Substitutions in a minibinder against a thioesterase domain-containing protein

The target was a thioesterase domain-containing protein.

Target sequence: MKNPMEMTGLEFLQAMIEGHIPPASISKTIPMQPTEISEGSVTFKAQADHNHLNPLGGVHGGFAATVLDSVTGCAVHTMLPAGVGYGTIDLNVKMCRPIPQNQALIATGKVINLSKNLGISEGKIIDDEGKLYAYATATCMIIRP

Starting minibinder sequence: GESRREMLRRQLYSQAAAFLAHLAEKGEEAELRKQIRAFSREDLRGILDALAELPPSPAVAEVRSVIEEVLA

Computed backbone of the complex, before any changes:
């Protein structure tokens, strides 16, 4: 098996889905996991629970923001060759509908534009009926050796 | 420039450290040793630094021990 430093971003995320690469540790506290990937696109399943509430009892906006950070970043990652990294420098989130507790949602990320030094992507969180719960745009700095 | 390359190396070494710890957790000792031997000495030193950032565990200790054996 290739080591992670020899994997393209697409290979790395596929290996994660297959269980050869451990999930990102954030998923231990924010329940989400990748379910589908392709060049420039990722899909995650995400579900909030009682550990993700704001003081008023609704699901914290930070849950949606974390999920959107993950899918927008991973979408850019799928386009990167081995040994190339990235870091998110801007994430702009619009909260459209309250996120429900204990309901699995679908989060998608898609590359809009990729240049030598920047990846621009968008993400959204929807339910199985296509209702939009949250939306984001992201700019990722691409880091080359 | 140089700070961006250092950030990239840190990202890659963290990924490698997590991967090696995962192999140890799964009891894949032969694969763990094969993977460690395939890294350069410079990379193994960086991976040791990344391992030090992880919570202590038998898996992390095993990976560290094998790397130190290879570097000796």
């Amino acid at each position: 098996m290739k080591n992670p430093m020899e994997m393209t971003g697409l290979e790395f995320l596929q290996a994660m889905i297959e269980g050869h690469i451990p999930p990102a540790s954030i998923s231990k506290t924010i329940p989400m996991q990748p379910t589908e990937i392709s060049e420039g696109s990722v899909t995650f399943k995400a579900q909030a629970d009682h550990n993700h509430l704001n003081p008023l009892g609704g699901v914290h906006g930070g849950f949606a923001a974390t999920v959107l950070d993950s899918v927008t970043g991973c979408a850019v990652h799928t386009m990167l060759p081995a040994g190339v990294g990235y870091g998110t420098i801007d994430l702009n989130v619009k909260m459209c509908r309250p996120i429900p507790q204990n309901q699995a949602l679908i989060a998608t990320g898609k590359v809009i534009n990729l240049s030598k030094n920047l990846g621009i992507s968008e993400g959204k969180i929807i339910d199985d009926e296509g209702k939009l719960y949250a939306y984001a745009t992201a700019t990722c700095m691409i880091i080359r050796p | 420039g140089e700070s961006r390359r250092e950030m990239l190396r840190r990202q890659l070494y963290s990924q490698a450290a997590a991967f090696l710890a995962h192999l140890a957790e799964k009891g894949e000792e032969a694969e763990l040793r094969k993977q460690i031997r395939a890294f350069s000495r410079e990379d193994l030193r960086g991976i040791l630094d990344a391992l030090a950032e992880l919570p202590p565990s038998p898996a992390v200790a095993e990976v560290r021990s094998v790397i130190e054996e290879v570097l000796a």

All structures and effects described here were predicted by computation and have not been verified by experiment.

The first design changed binder Gln11 to Glu and was predicted to weaken binding greatly. In the starting design, this glutamine on helix 1 hydrogen bonded to the backbone of target Tyr86, whereas the variant could not be placed reliably on the target. Glutamate has nearly the same shape but is charged and lacks the amide donor, which suggests that the site needed a donor or tolerated negative charge poorly.

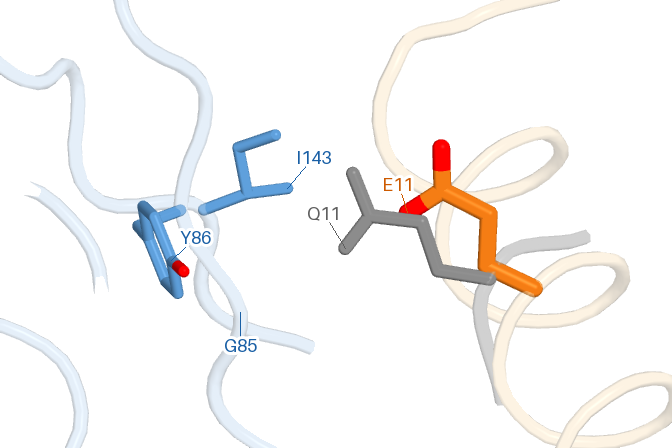
Binder Gln11 to Glu, with the old side chain in gray, the new one in orange, and target Gly85, Tyr86 and Ile143 in blue. The close-ups each come from a single predicted structure, whose polar contacts are dashed; the text goes by what most predictions agree on, which may be fewer bonds.

Changing binder Gln15 to Arg left predicted binding about the same. Both side chains reached from helix 1 to target Phe12, and binder Ala16 picked up a contact with target Met5. The aliphatic stem of either residue probably served against the ring. The starting design remained the template, the best design so far and the basis for the next.

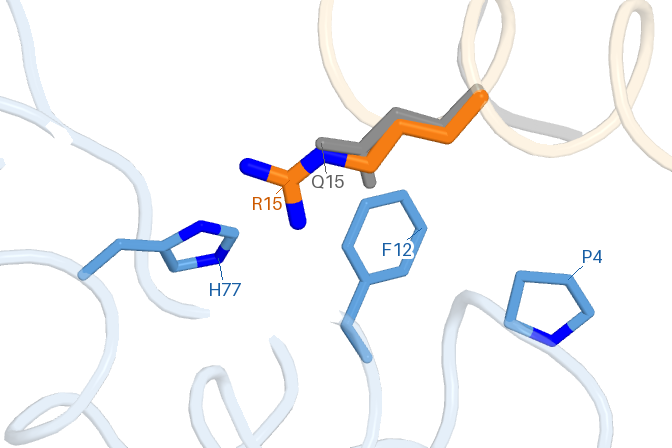
Binder Gln15 to Arg, shown with target Pro4, Phe12 and His77.

Binder Phe19 to His and Lys26 to Arg, made together on helix 1, were computed to be strongly unfavorable. Phe19 had nestled among target Met1, Asn3, Pro4 and Ile21, while Lys26 only grazed target Gly19. The variant had no dependable binding mode. Putting a smaller, polar ring in that largely nonpolar patch was the likelier cause, although neither substitution was tested alone.

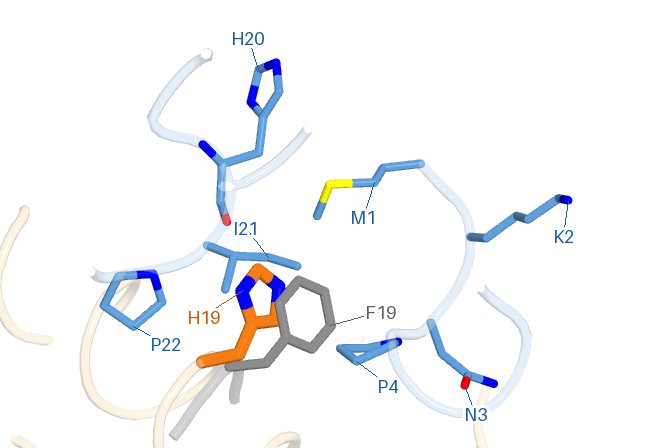
Binder Phe19 to His, with target residues including Met1, Asn3, Pro4 and Ile21.

The design with binder Leu8 to Thr was a far poorer predicted binder. Leu8, on helix 1, had rested against target Val84, Ile143, Arg144 and Pro145, and without it the arrangement of the complex became uncertain. Threonine is shorter, more polar and less suited to a helix, and any of these differences could have contributed.

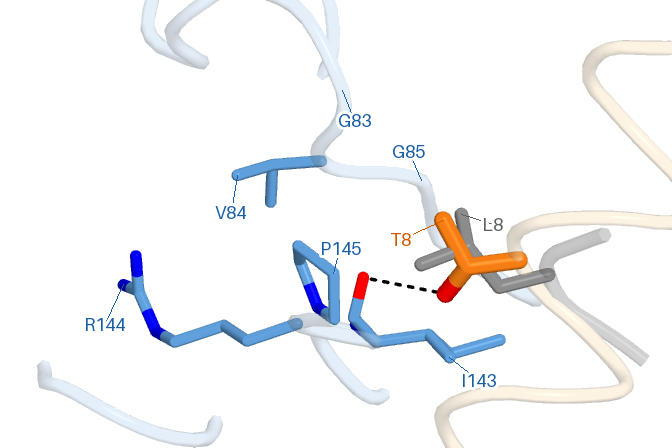
Binder Leu8 to Thr, with target Gly83 through Gly85 and Ile143 through Pro145.

Binder Leu12 to Gln was predicted to strengthen binding. This helix 1 position kept its contact with target Met5 but gave up the one with Gly83. Nearby, binder Gln15 gained target Pro4, binder Met7 lost target Ile143, and binder Leu8 lost target Val84 and Arg144. These shifts did not readily explain the gain, though an amide may suit a spot near the target's backbone better than leucine does. This design became the template.

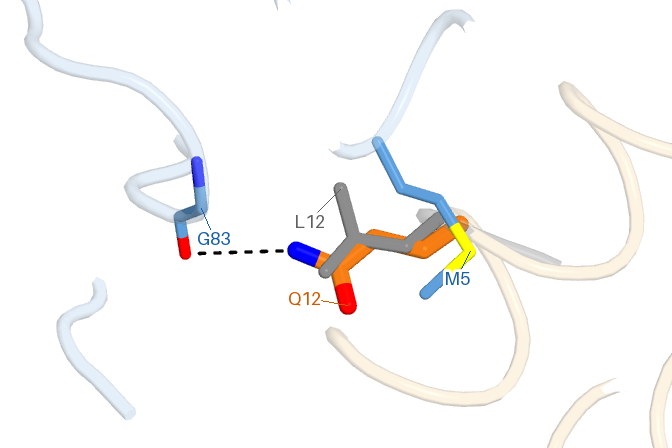
Binder Leu12 to Gln, shown with target Met5 and Gly83.

The calculation disfavored binder His22 to Ile, farther along helix 1. Histidine had hydrogen bonded to the backbone of target Gly19 and leaned on Pro22; isoleucine lay against target His20, Ile21 and Pro22 but could not form that bond. Binder Lys26 also lost a hydrogen bond to the same glycine's backbone, and packing shifted around binder Gln15, Ala18 and Phe19. The added nonpolar contact apparently did not repay the lost polar interactions.

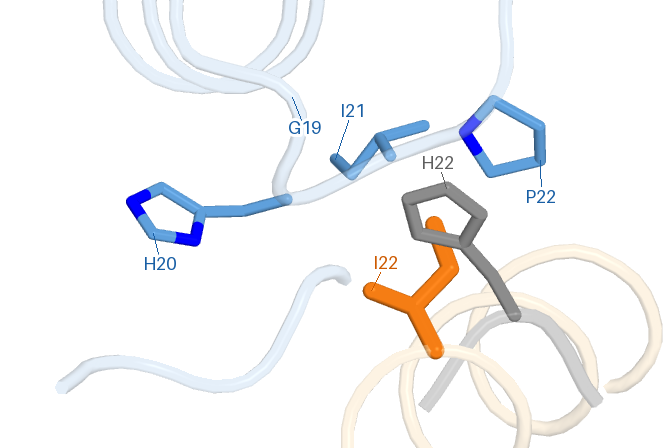
Binder His22 to Ile, with target Gly19, His20, Ile21 and Pro22.

Binder Arg5 to Met was computed to be neutral and was not kept. Either side chain, near the start of helix 1, lay against target Pro145, so that contact seemed not to depend on a positive charge.

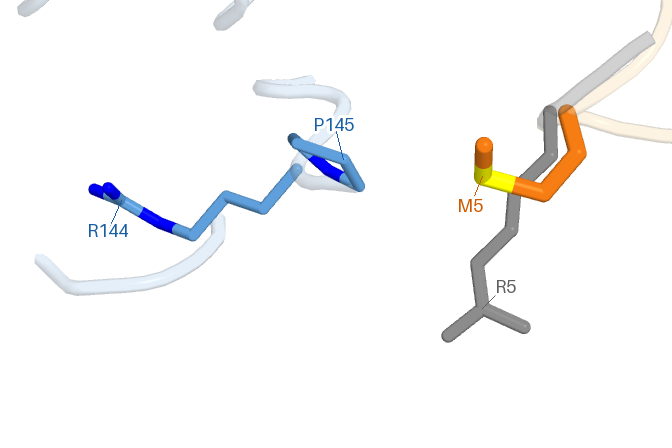
Binder Arg5 to Met, shown with target Arg144 and Pro145.

Combining binder Leu8 to Phe with His22 to Ile was predicted to impair binding. Phe8 kept target Ile143, left Pro145 and spread over Gly83, Val84 and Gly85, while binder Arg5 gained a hydrogen bond to the backbone of target Arg144. Ile22 touched target Ile21 and Pro22, and the hydrogen bonds to target Gly19 again disappeared. Since His22 to Ile was unfavorable alone, it may have accounted for the result, leaving the effect of Phe8 unresolved.

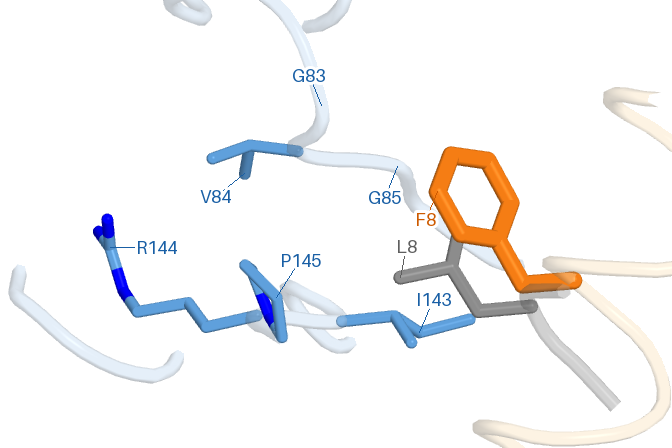
Binder Leu8 to Phe, with target Gly83 through Gly85 and Ile143 through Pro145.

Binder Glu31 to Phe together with Phe39 to Gln was strongly disfavored by the calculation. In the template, Glu31 on helix 2 touched target Met1, and the loop residue Phe39 covered target Asn3 and Met5. The variant yielded no trustworthy complex. Removing the loop's ring, adding bulk on helix 2, or both may have disturbed the fit around the target's N-terminus.

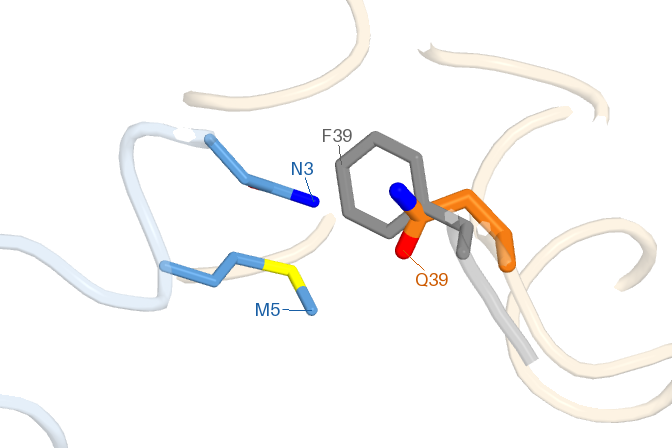
Binder Phe39 to Gln, shown with target Asn3 and Met5.

Changing binder Arg4 to Asp made no appreciable difference to predicted binding, and the template stood. Arginine, early in helix 1, had lain against target Met141, whereas aspartate only brushed Met141 and Ile143. Tolerance of both a shorter side chain and a reversed charge suggested that this contact contributed little.

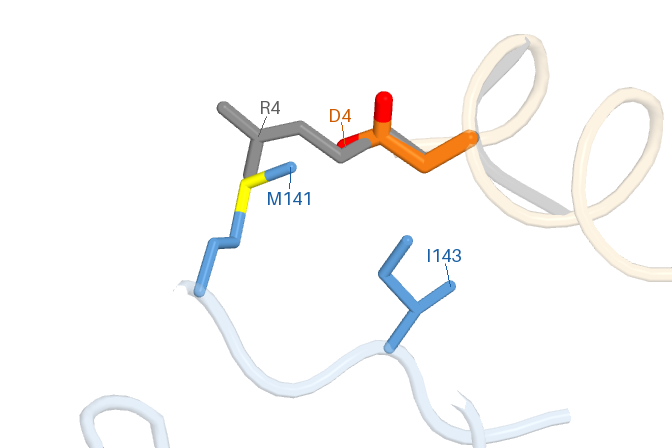
Binder Arg4 to Asp, with target Met141 and Ile143.

Binder Arg5 to Trp gave a poorer predicted binder. Tryptophan kept the contact with target Pro145 and added Arg144, and binder Leu8 reached target Gly85, so lost contacts did not explain the outcome. Given that methionine was tolerated, this position may prefer a flexible chain to a bulky, rigid ring.

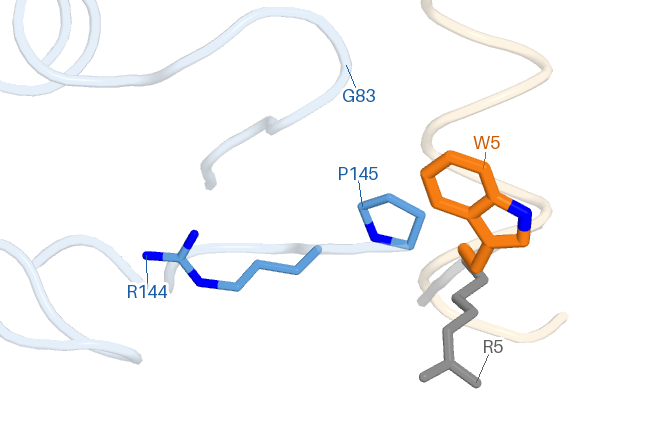
Binder Arg5 to Trp, shown with target Gly83, Arg144 and Pro145.

The calculation was essentially indifferent to binder Phe39 to Tyr. The loop's ring still met target Asn3 and Met5, although binder Gln15 slipped away from target Pro4. There appeared to be room for the hydroxyl but no benefit from it, and phenylalanine stayed.

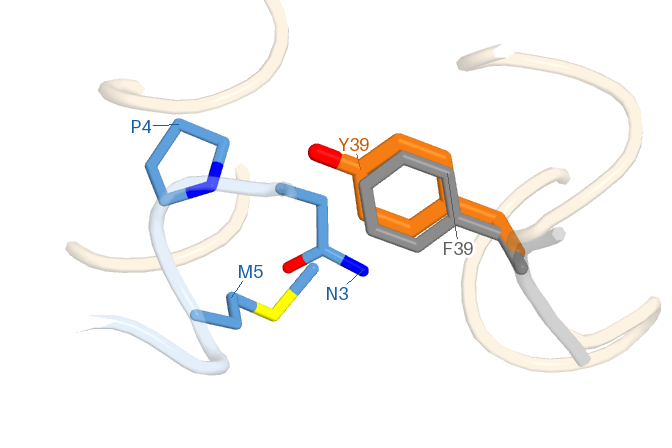
Binder Phe39 to Tyr, with target Asn3, Pro4 and Met5.

Binder Lys34 to Glu, on helix 2, was predicted neither to improve nor to impair binding and was not carried forward. Lysine had only skimmed target Met1, and glutamate made no persistent contact, consistent with a peripheral position where charge mattered little.

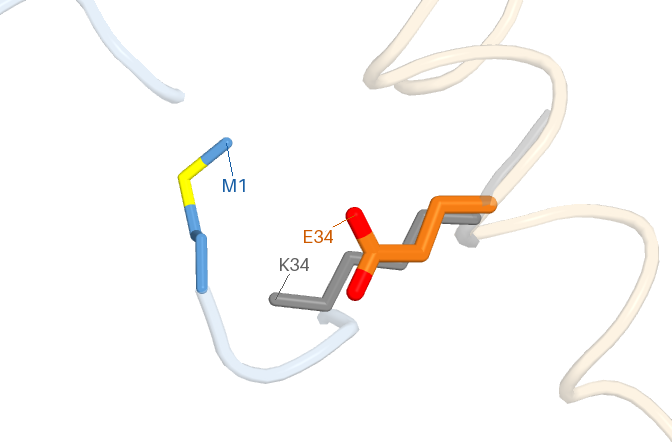
Binder Lys34 to Glu, shown with target Met1.

With binder Tyr13 to Phe, predicted binding was about unchanged, and the template kept tyrosine. Both rings sat against target Met5 from helix 1, which implied that the hydroxyl was dispensable.

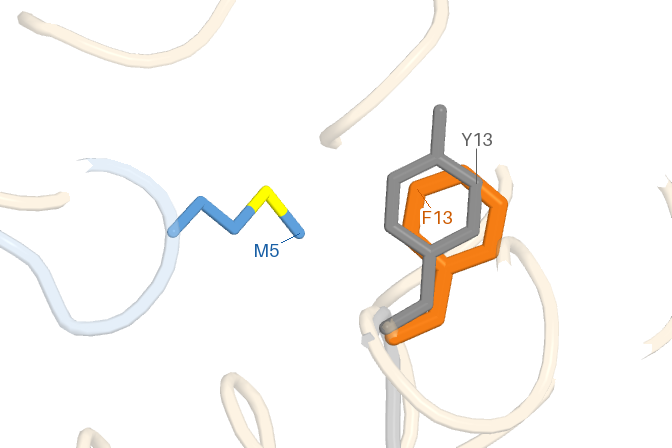
Binder Tyr13 to Phe, with target Met5.

Binder Arg4 to Pro and Leu54 to Glu together were computed to be favorable. Pro4 gave up arginine's contact with target Met141 and only glanced against Ile143, while neighboring binder Arg5 gained a hydrogen bond to the backbone of target Arg144. Binder position 54, in a loop, had no lasting contact with the target before or after. Proline can suit the first turn of a helix, and glutamate might have acted through the binder's own fold or charge, but their effects could not be separated. Both substitutions entered the template.

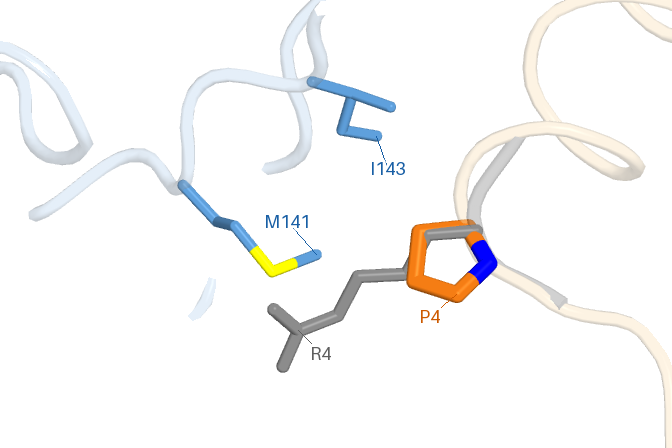
Binder Arg4 to Pro, shown with target Met141 and Ile143.

Binder Ala16 to Leu was predicted to improve binding. Alanine, in the middle of helix 1, had scarcely reached target Met5, whereas leucine fitted against Asn3, Pro4 and Met5. Binder Tyr13 and Phe39 both lost contact with that methionine. The larger side chain probably filled space that alanine had left open and took over some packing from the rings. The substitution was kept.

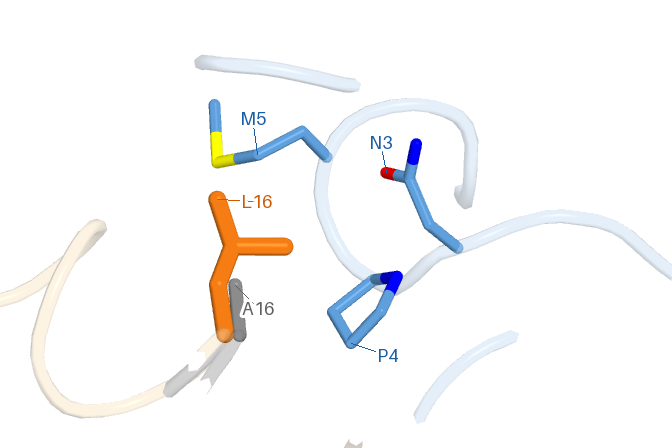
Binder Ala16 to Leu, with target Asn3, Pro4 and Met5.

The best design overall carried Arg4 to Pro, Leu12 to Gln, Ala16 to Leu and Leu54 to Glu. It was a far better predicted binder than the starting design, and its interface was modelled with confidence.

Its sequence: GESPREMLRRQQYSQLAAFLAHLAEKGEEAELRKQIRAFSREDLRGILDALAEEPPSPAVAEVRSVIEEVLA

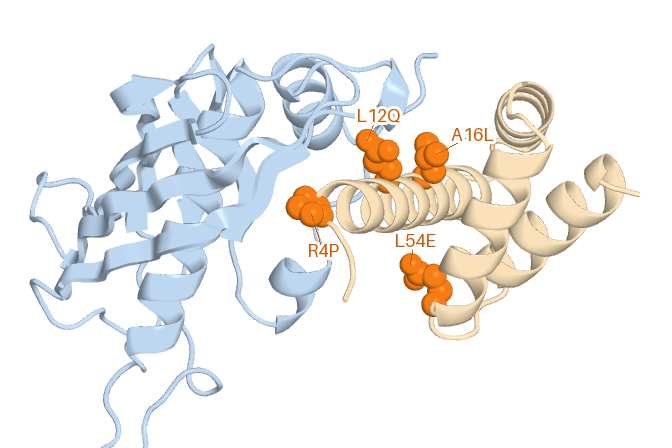
The whole final complex, with the target in pale blue, the binder in pale orange, and side chains that differ from the start as orange spheres.

Against this target, the predictions favored a helix presenting nonpolar side chains to two patches. At the target's N-terminus, binder Leu16 covered Asn3, Pro4 and Met5, and binder Phe19 met target Met1, Asn3, Pro4 and Ile21. At the target's C-terminus, binder Leu8 lay against Ile143 and Pro145. Binder position 15 accepted glutamine or arginine against target Phe12, and positions 13 and 39 accepted phenylalanine or tyrosine, at least before Leu16 was introduced.

Around this packing, the predictions favored polar side chains able to reach the target's backbone. In the best design, binder Arg5, Gln12, His22 and Gln35 hydrogen bonded to target Arg144, Gly83, Gly19 and Met1, respectively. Glutamine was also much preferred to glutamate at binder position 11, although its initial hydrogen bond was not among the final contacts. Binder Pro4 and Glu54 were supported only as a pair.

The predictions argued against giving the binder Thr8, Glu11, Ile22 or Trp5, and against the combinations of His19 with Arg26 and Phe31 with Gln39. Extra nonpolar bulk was favored where it appeared to fill a gap, as at binder position 16, and disfavored where it replaced a hydrogen bond to the target's backbone, as at position 22.